A leucine on a short target helix is the landmark of this site, with several hydrophobic side chains of the starting binder gathered around it. Arginines and loops with accessible backbone make up much of the surrounding surface. The target is a sequence from the DNA-directed RNA polymerase subunit beta of Nocardia, and the binder is an 85-residue minibinder.

Target sequence: MSTLDPSGPGSTGATGPESAARISPEAPAGPPGGQLRHGGPAAYTATQESFARCRRYRMENGLYGVVEPTLGRIMLEVGAVGAITVPAALGGRMRARLAAGPPRGPIIGHPRSSRWTFLTDPAAGPGDQAVTAELLRLGASLPLPGTHIVLPSPTDERTGYRVWIDPPDGDFRPGLAEVVAAVRECRINGSAAD

Starting binder: GPFMSWEIKDGGNGELVTLVTFDPKENPDLDVEKITIIFDKKKKYAIKELQFKDKKTGKIEKYKSSDPPFEKALKLMQQIIHVNA

Structure prediction before any mutation:
């Protein structure tokens, strides 16, 4: 388990990388159920649904997420599980290429940014800066270990903020190298930038 | 409009540039308006510089690959991109 401990609130006027954006959650709270101080019934229900979904991800899919206390987002630290985020059109072509054999790996859709995130099992050496830089030039992004991504919560799905294009099936995920190869090959057959 | 948009362009002087821009209406809690990633074509497109434009002040913080805080800036860029995707 990794610490989710970038600073939350920042002072106005700070300009360093650590203070430029406050998008990281506080370190996760312990098990649910402690001192419950809730807004309305809908906020309580949404929080309970996020915890239940997070438990299913852990128990059924090997996705060890943590529920963020502020927005109820399900945060996953990249490490044993990797990710590659691509433009949706490129993602569609990649999905077709990768789905030649069962089972399908999990794919998160981000309708508001028209992007898909492919979850992977990291290949040995996923911290290669050259690969990260290459993917950024293709309009794709590969998070390095220690970076967090967000898994769909039930609220995300209802609002369309994050959805499963392909939900996880057990704990299967394609290898990182295989997905990187798909990015490279499928970019040639279309516009990867958008 | 797009929640997070990407533009890739030739920056001249042997540089390639990727611009990642965040819609301020869709990202009210994000303090960054734009991330600029500058690649050095002569060094196999290694990342040469990262720039973060503050949404409120318009100030641009620049981090060259040779600067000690560059690794932290790279991780911050990735965190912003992947949490706001």
């Amino acid at each position: 388990m990794s610490t989710l401990d970038p600073s939350g609130p920042g002072s106005t006027g700070a300009t360093g990388p650590e203070s430029a954006a406050r998008i990281s959650p506080e370190a996760p709270a312990g098990p649910p159920g402690g001192q419950l101080r809730h807004g309305g019934p809908a906020a309580y229900t949404a929080t309970q649904e996020s915890f239940a979904r997070c438990r299913r991800y852990r128990m059924e899919n090997g996705l060890y997420g943590v529920v963020e206390p502020t927005l109820g987002r399900i945060m996953l630290e990249v490490g044993a599980v990797g990710a590659i985020t691509v433009p949706a059109a490129l993602g569609g072509r990649m999905r077709a290429r990768l789905a030649a054999g069962p089972p399908r790996g999990p794919i998160i859709g981000h309708p508001r940014s028209s992007r898909w995130t492919f979850l992977t099992d990291p290949a040995a050496g996923p911290g290669d800066q050259a690969v990260t830089a290459e993917l950024l030039r293709l309009g794709a992004s590969l998070p390095l270990p220690g970076t967090h991504i967000v898994l769909p919560s039930p609220t995300d799905e209802r609002t369309g903020y994050r959805v499963w294009i392909d939900p996880p099936d057990g704990d299967f995920r394609p290898g990182l190298a295989e997905v990187v190869a798909a990015v490279r090959e499928c970019r040639i057959n279309g516009s990867a930038a958008d | 409009g797009p929640f997070m948009s990407w533009e890739i362009k030739d920056g001249g002087n042997g540089e390639l540039v990727t611009l990642v821009t965040f819609d301020p209406k869709e990202n009210p809690d994000l303090d960054v308006e734009k991330i600029t990633i500058i690649f050095d074509k002569k060094k196999k497109y290694a990342i040469k510089e990262l720039q973060f434009k503050d949404k409120k002040t318009g100030k641009i913080e620049k981090y060259k690959s040779s600067d000690p805080p560059f690794e932290k800036a790279l991780k911050l860029m990735q965190q912003i991109i992947h949490v706001n995707a």

Every structure and every effect on binding here is computed, not measured.

At the start, binder W6, I37, F39 and M77 surround that leucine, target L136. The binder helix presents Q78, Q79 and H82 to the target stretch from S141 to I149, while binder F3 and E26 hold target R112. Edits are always in the binder. Residues numbered above 85 belong to the target, and other target residues are labelled as such.

The F3->M/K59->Q/K72->Y mutant is predicted to engage the target about as strongly as the starting design. F3 lies against R112, S113 and Y161 and shares a backbone hydrogen bond with R112, whereas M3 only grazes R112. Positions 59 and 72 stay off the interface. A new contact between binder I8 and L138 may offset the loss. The starting design remains the current lead.

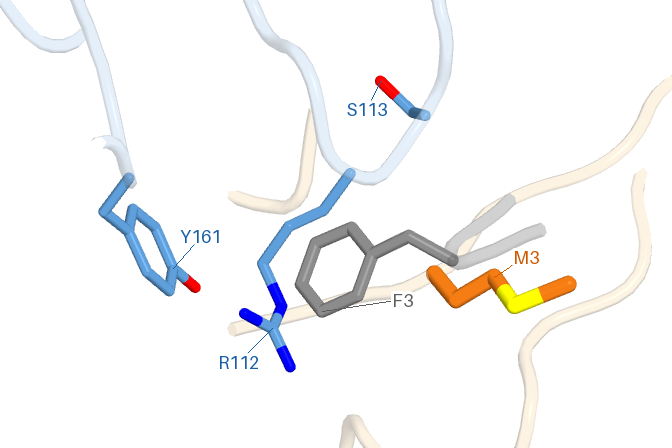
F3->M beside target R112, S113 and Y161, with the old side chain in gray, the new one in orange and target residues in blue. Each close-up shows one of several predicted models, with close polar atoms joined by dashes; some don't hold up in repeat predictions, and the text doesn't count them.

W6->F/E26->L/K56->S makes predicted binding stronger. The smaller ring at strand position 6 keeps R115 and G139 but releases L136, and as the binder resettles, its T18 hydrogen-bonds to the L136 backbone. L26 gives up the salt bridge to R112, and position 56 has no lasting contact. Phenylalanine may let the sheet seat better, though no edit is isolated. All three carry forward into the current lead.

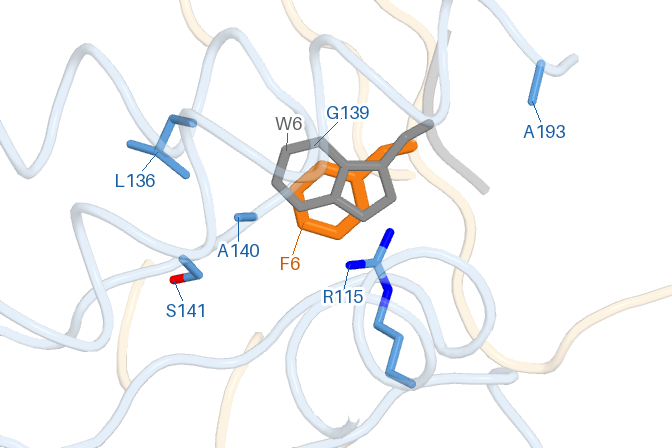
W6->F with target R115, L136 and G139.

The computed outcome of H82->N is a loss of binding. Asparagine at this helix position keeps the hydrogen bonds to target T85 and S141 and still meets P143, but it lacks the ring's packing against S141 and I149. Binder Q78 also loses its bond to T147. In this background, histidine seems to contribute shape as well as polarity, and it stays.

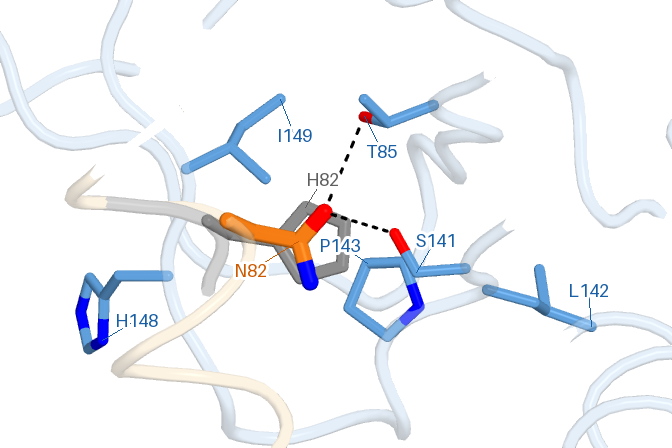
H82->N among target T85, S141, P143 and I149.

In the computational screen, I8->Y is predicted to weaken binding sharply. Isoleucine on the first strand only skims L136 through G139. Tyrosine presses against R137, G139 and A192 and bonds to the G139 backbone, but the binder moves, and both T18 and M77 lose hold of L136. The bulky ring probably levers apart contacts worth more than those it adds. I8 is kept.

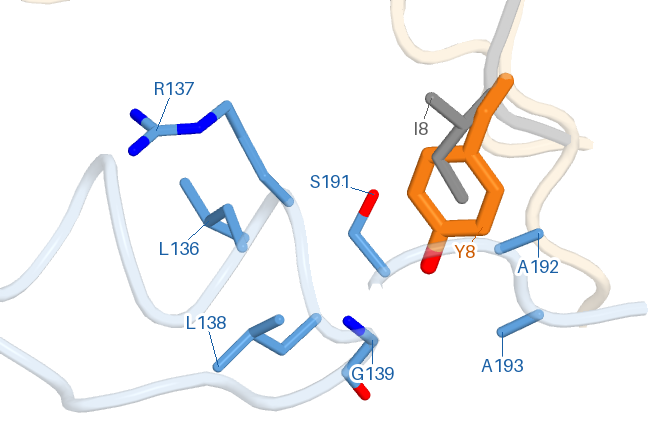
I8->Y near target R137, G139 and A192, with the old binder laid onto the new pose.

M4->T/K72->Q/A85->Q on the target: a probable impairment, as modelled. The terminal alanine simply rests on H110, while glutamine hydrogen-bonds to target T85, H110, S113 and T117. Position 4 goes from faint contact to a backbone bond with S113, and position 72 stays clear. However, the bond from binder T18 to L136 disappears, so the new polar contacts may draw the binder out of a better seat. The current lead stands.

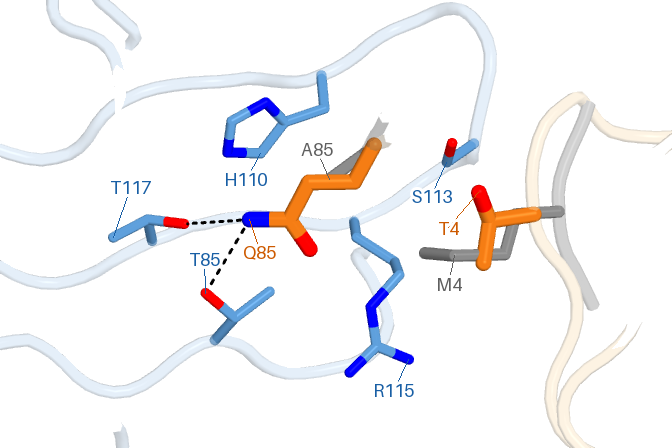
A85->Q and M4->T with target T85, H110, S113 and T117.

The F3->W/T18->L/Q78->W mutant is expected to engage the target far less strongly than the current lead. W3 reproduces the contacts of F3. L18 touches L136 but has no hydroxyl for its backbone. W78 spreads over a wider patch, including T132 and L136, while forfeiting glutamine's hydrogen bonds to L142, L144 and T147. Binder I37, F39 and I47 each lose contact with part of the target helix. Hydrophobic bulk appears a poor substitute for these polar groups, and the edits are dropped.

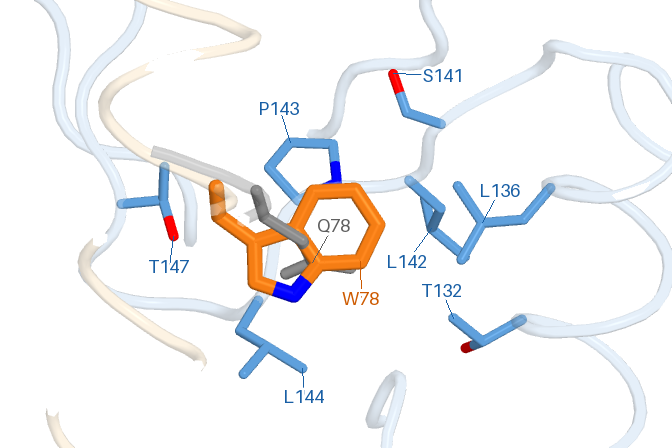
Q78->W against target T132, L136, L142, L144 and T147.

L76->K/Q79->L/I81->S makes predicted binding much weaker. In the current lead, Q79 lies against target P28 and H148 and bonds to the H148 backbone, I81 brushes L136 and S141, and L76 has no stable partner. Leucine cannot make that side-chain bond, and the other edits might unsettle the binder helix. The mutant cannot be placed reliably on the target, so both ideas remain conjecture. None of it is kept.

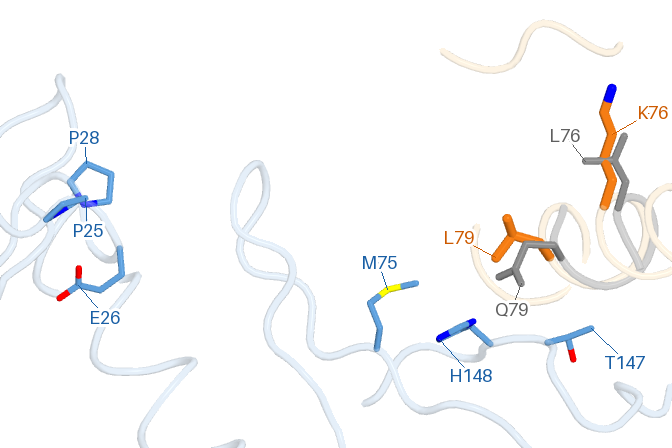
Q79->L and L76->K with target P25, P28, T147 and H148.

The modelled outcome of L76->F/M77->E/Q79->V is a large loss of binding. F76 finds target I23, but E77 abandons methionine's contact with L136, and V79 trades the H148 backbone bond for contact with target P25. The bonds from binder T18 to L136 and Q78 to L142 also go. A carboxylate likely suits the leucine patch poorly, and valine is a weak helix former, though their shares cannot be separated. The current lead is unchanged.

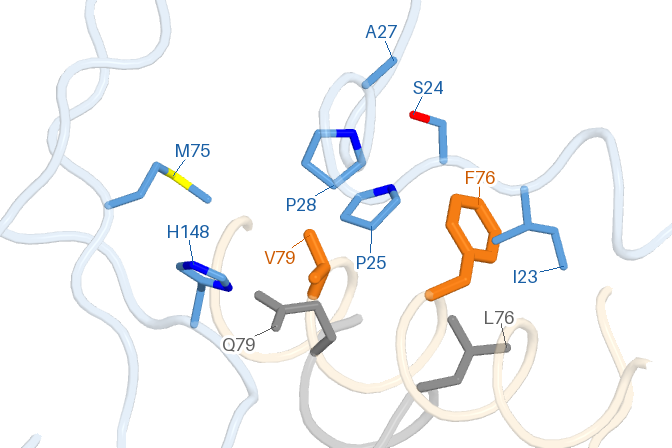
L76->F and Q79->V near target I23, P25, P28 and H148.

L26->E/P69->D/Q78->S is predicted to strengthen binding. Serine keeps glutamine's hydrogen bonds to the L144 backbone and T147 while letting go of L142 and P143. Binder K75 and Q79 now reach T147, and H82 reaches L142, which suggests that a shorter side chain lets the helix settle closer. E26 and D69 only brush target R112 and G16, respectively, although their charge could help near an arginine-rich surface. This mutant becomes the current lead.

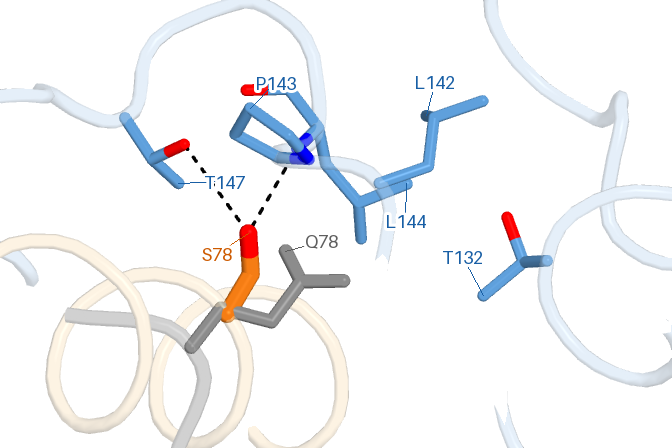
Q78->S beside target L142, P143, L144 and T147.

V32->F/E61->Y/N84->R on the target: probably a wash, by prediction. Position 32 moves from target I23 to A20, position 84 moves from target P28 to P25, and Y61 picks up target T15. Meanwhile, binder F3 loses its backbone bond to R112 and I37 leaves L136. Gains along the target's N-terminal stretch may just balance these losses. The edits are not carried forward.

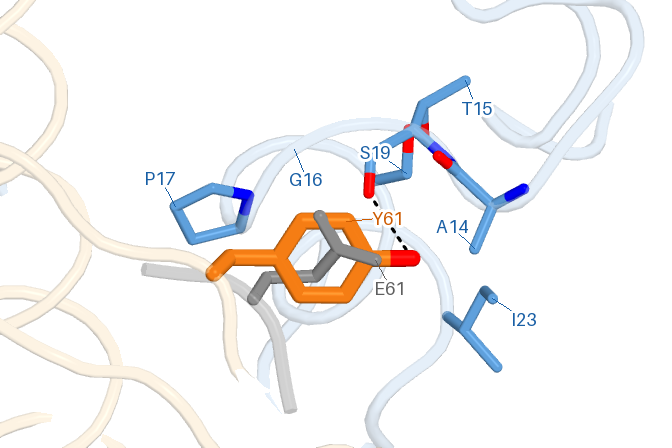
E61->Y alongside target T15, G16 and P17.

The F6->N/E7->Y/E61->D mutant engages the target far less strongly than the current lead in the prediction. N6 hydrogen-bonds to R115 but no longer covers R115 and G139 as the ring does. Positions 7 and 61 have no lasting contacts before or after. Binder T18 and M77 come away from L136, and I47 from A133, so the ring plausibly helps seat this whole face. F6 stays.

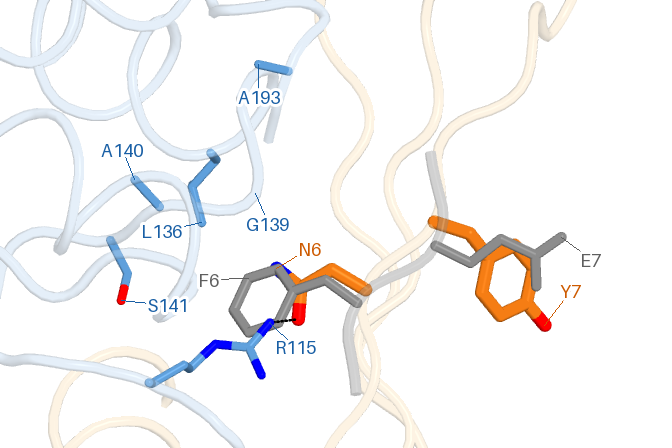
F6->N and E7->Y with target R115, L136 and G139.

F3->L/F70->Y/H82->S makes no real difference to computed binding. L3 preserves the backbone pairing with R112, and Y70 loses only a glancing contact with Q129. S82 keeps P143, sheds histidine's other contacts and bonds to the H148 backbone. That bond, with a restored salt bridge from binder E26 to R112, may compensate for the missing ring. The current lead holds.

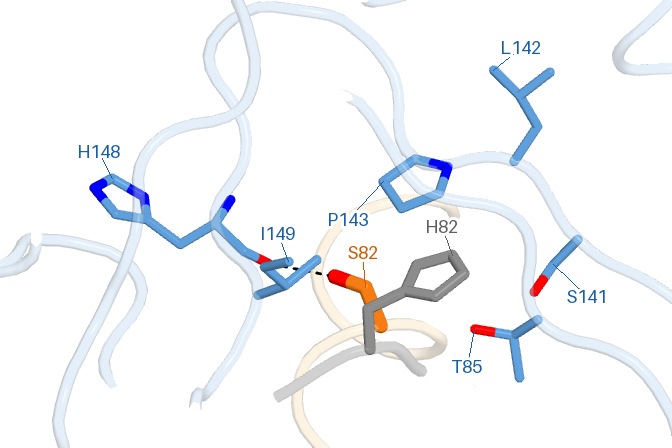
H82->S among target S141, P143, H148 and I149.

The expected outcome of Y63->Q is no real change in binding. The strand tyrosine only grazes target A20, and glutamine has no steady partner, so there seems to be little to lose. Binder E26 forms its salt bridge to R112 without evident benefit. Y63 is retained.

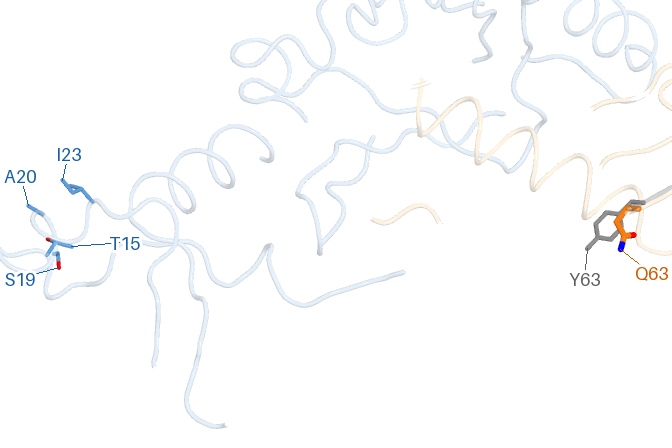
Y63->Q near target S19, A20 and I23.

In the screen, F3->I/Q79->N/H82->N is predicted to leave binding about the same. I3 loses the backbone pairing with R112. N79 keeps the H148 backbone bond and adds another bond to that residue, while N82 holds S141 and P143 with less packing than histidine. H82->N is unfavorable alone in an earlier lead, so the accompanying edits or the newer background may cushion it here. Nothing carries forward.

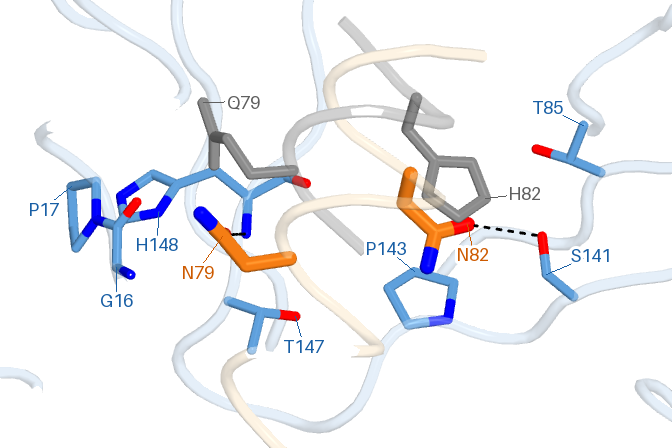
H82->N and Q79->N with target S141, P143, T147 and H148.

F3->A on the target: a probable improvement, as computed. Alanine keeps both the backbone pairing and the contact with R112, and the binder stays in place. The E26 backbone and N27 of the binder now hydrogen-bond to R112, and I8 meets R137, although V83 leaves target M75 and H148. Removing the ring may give the neighboring binder loop better access to R112. This mutant is now the current lead.

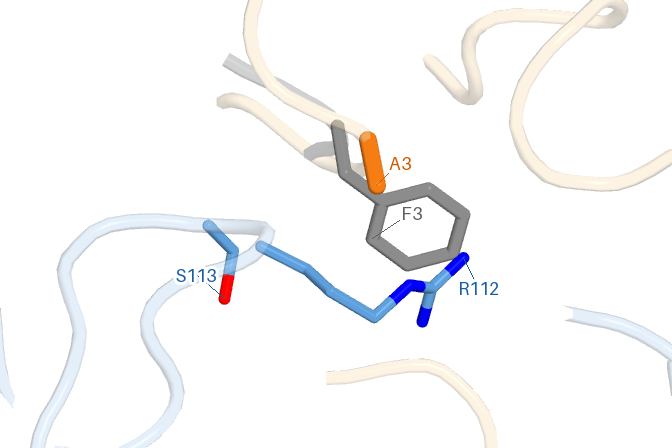
F3->A beside target R112 and S113.

The K75->F mutant is modelled as engaging the target about as strongly as the current lead. Lysine already leans on T147 from the helix, and phenylalanine extends that contact to G146. Binder S78 loses its bond to T147 and Q79 its packing against H148, which looks like an even trade. K75 stays.

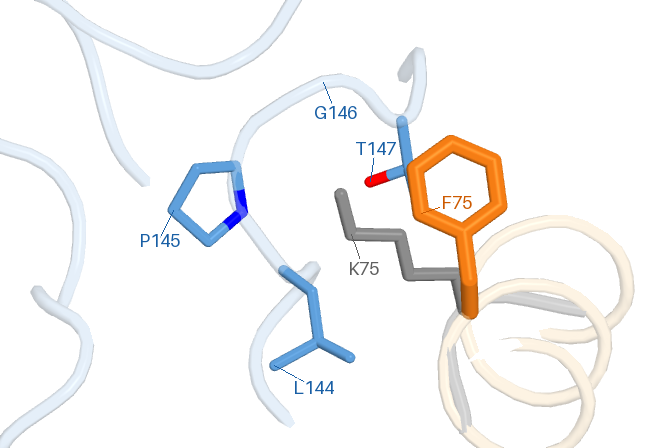
K75->F next to target G146 and T147.

T18->K/Y63->F/K72->P makes predicted binding weaker. The long lysine bonds to the A140 backbone and S141 in place of threonine's bond to L136. Binder F6, L16 and I37 lose G139, R137 and L136, respectively, suggesting a displaced sheet. Positions 63 and 72 remain off the interface, but proline could also distort the helix. The edits are set aside.

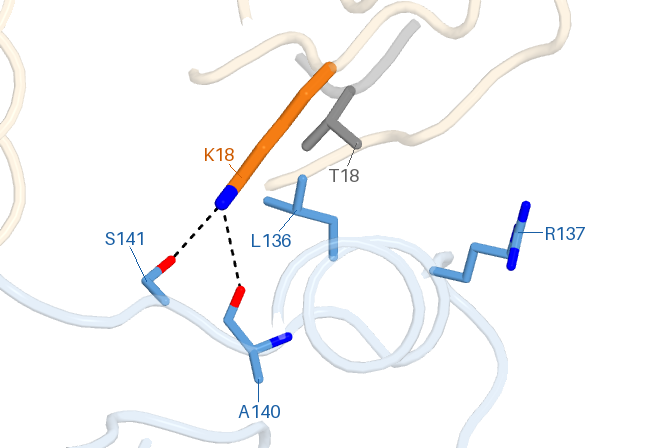
T18->K with target L136, A140 and S141.

The predicted outcome of T18->Y/E26->I/D31->P is a large loss of binding. Y18 rests against L136 without the backbone bond, I26 touches R112 without a hydrogen bond, and P31 loses aspartate's contact with target R22. Binder F6, I8 and I37 also lose contacts around the target helix. Crowding at position 18 is a plausible cause, though the loop edits may contribute. The current lead is kept.

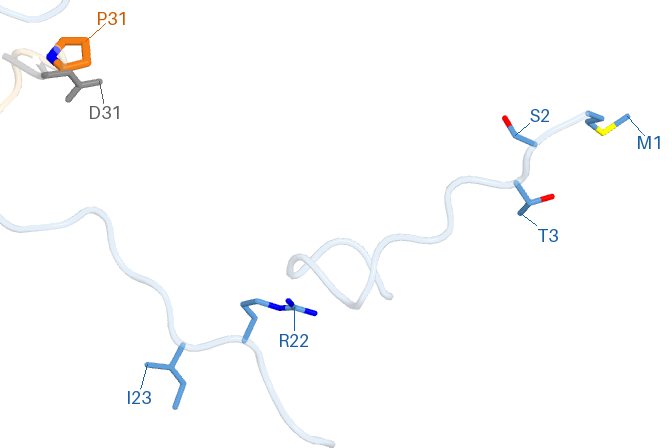
D31->P near target R22 and I23.

The best design of the series carries F3->A/W6->F/K56->S/P69->D/Q78->S, with position 26 back at its original glutamate. It ranks far above the start in predicted binding, and its interface is modelled with confidence.

Final binder: GPAMSFEIKDGGNGELVTLVTFDPKENPDLDVEKITIIFDKKKKYAIKELQFKDKSTGKIEKYKSSDPDFEKALKLMSQIIHVNA

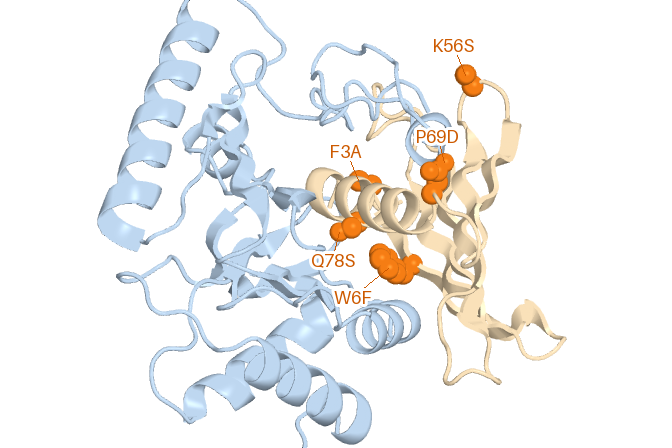
The whole final complex, with the target in pale blue, the binder in pale orange and side chains that differ from the start as orange spheres.

The predictions favor a close-fitting hydrophobic face over target A133, L136 and R137, built from binder I8, L16, I37, F39, Y45, I47 and M77, with phenylalanine at position 6 covering R115 and G139. Within that face they favor a small hydroxyl side chain at position 18. Its bond to the L136 backbone is absent from every mutant that ranks lower than its lead and can be placed on the target.

Along the binder helix, they favor polar groups that meet the target's loop backbone: serine at 78 and an amide at 79. Histidine is the safest choice at 82, although smaller polar residues are tolerated in combination with other edits. At target R112, alanine at binder position 3 is enough to support backbone pairing, and a salt bridge appears optional.

The predictions disfavor tyrosine at 8 and, judging from combined edits, larger residues at 18 or 78, loss of the ring at 6, charge at 77 and aliphatic residues at 79. Extra contacts at the rim bring no predicted gain when they come with a looser fit around L136.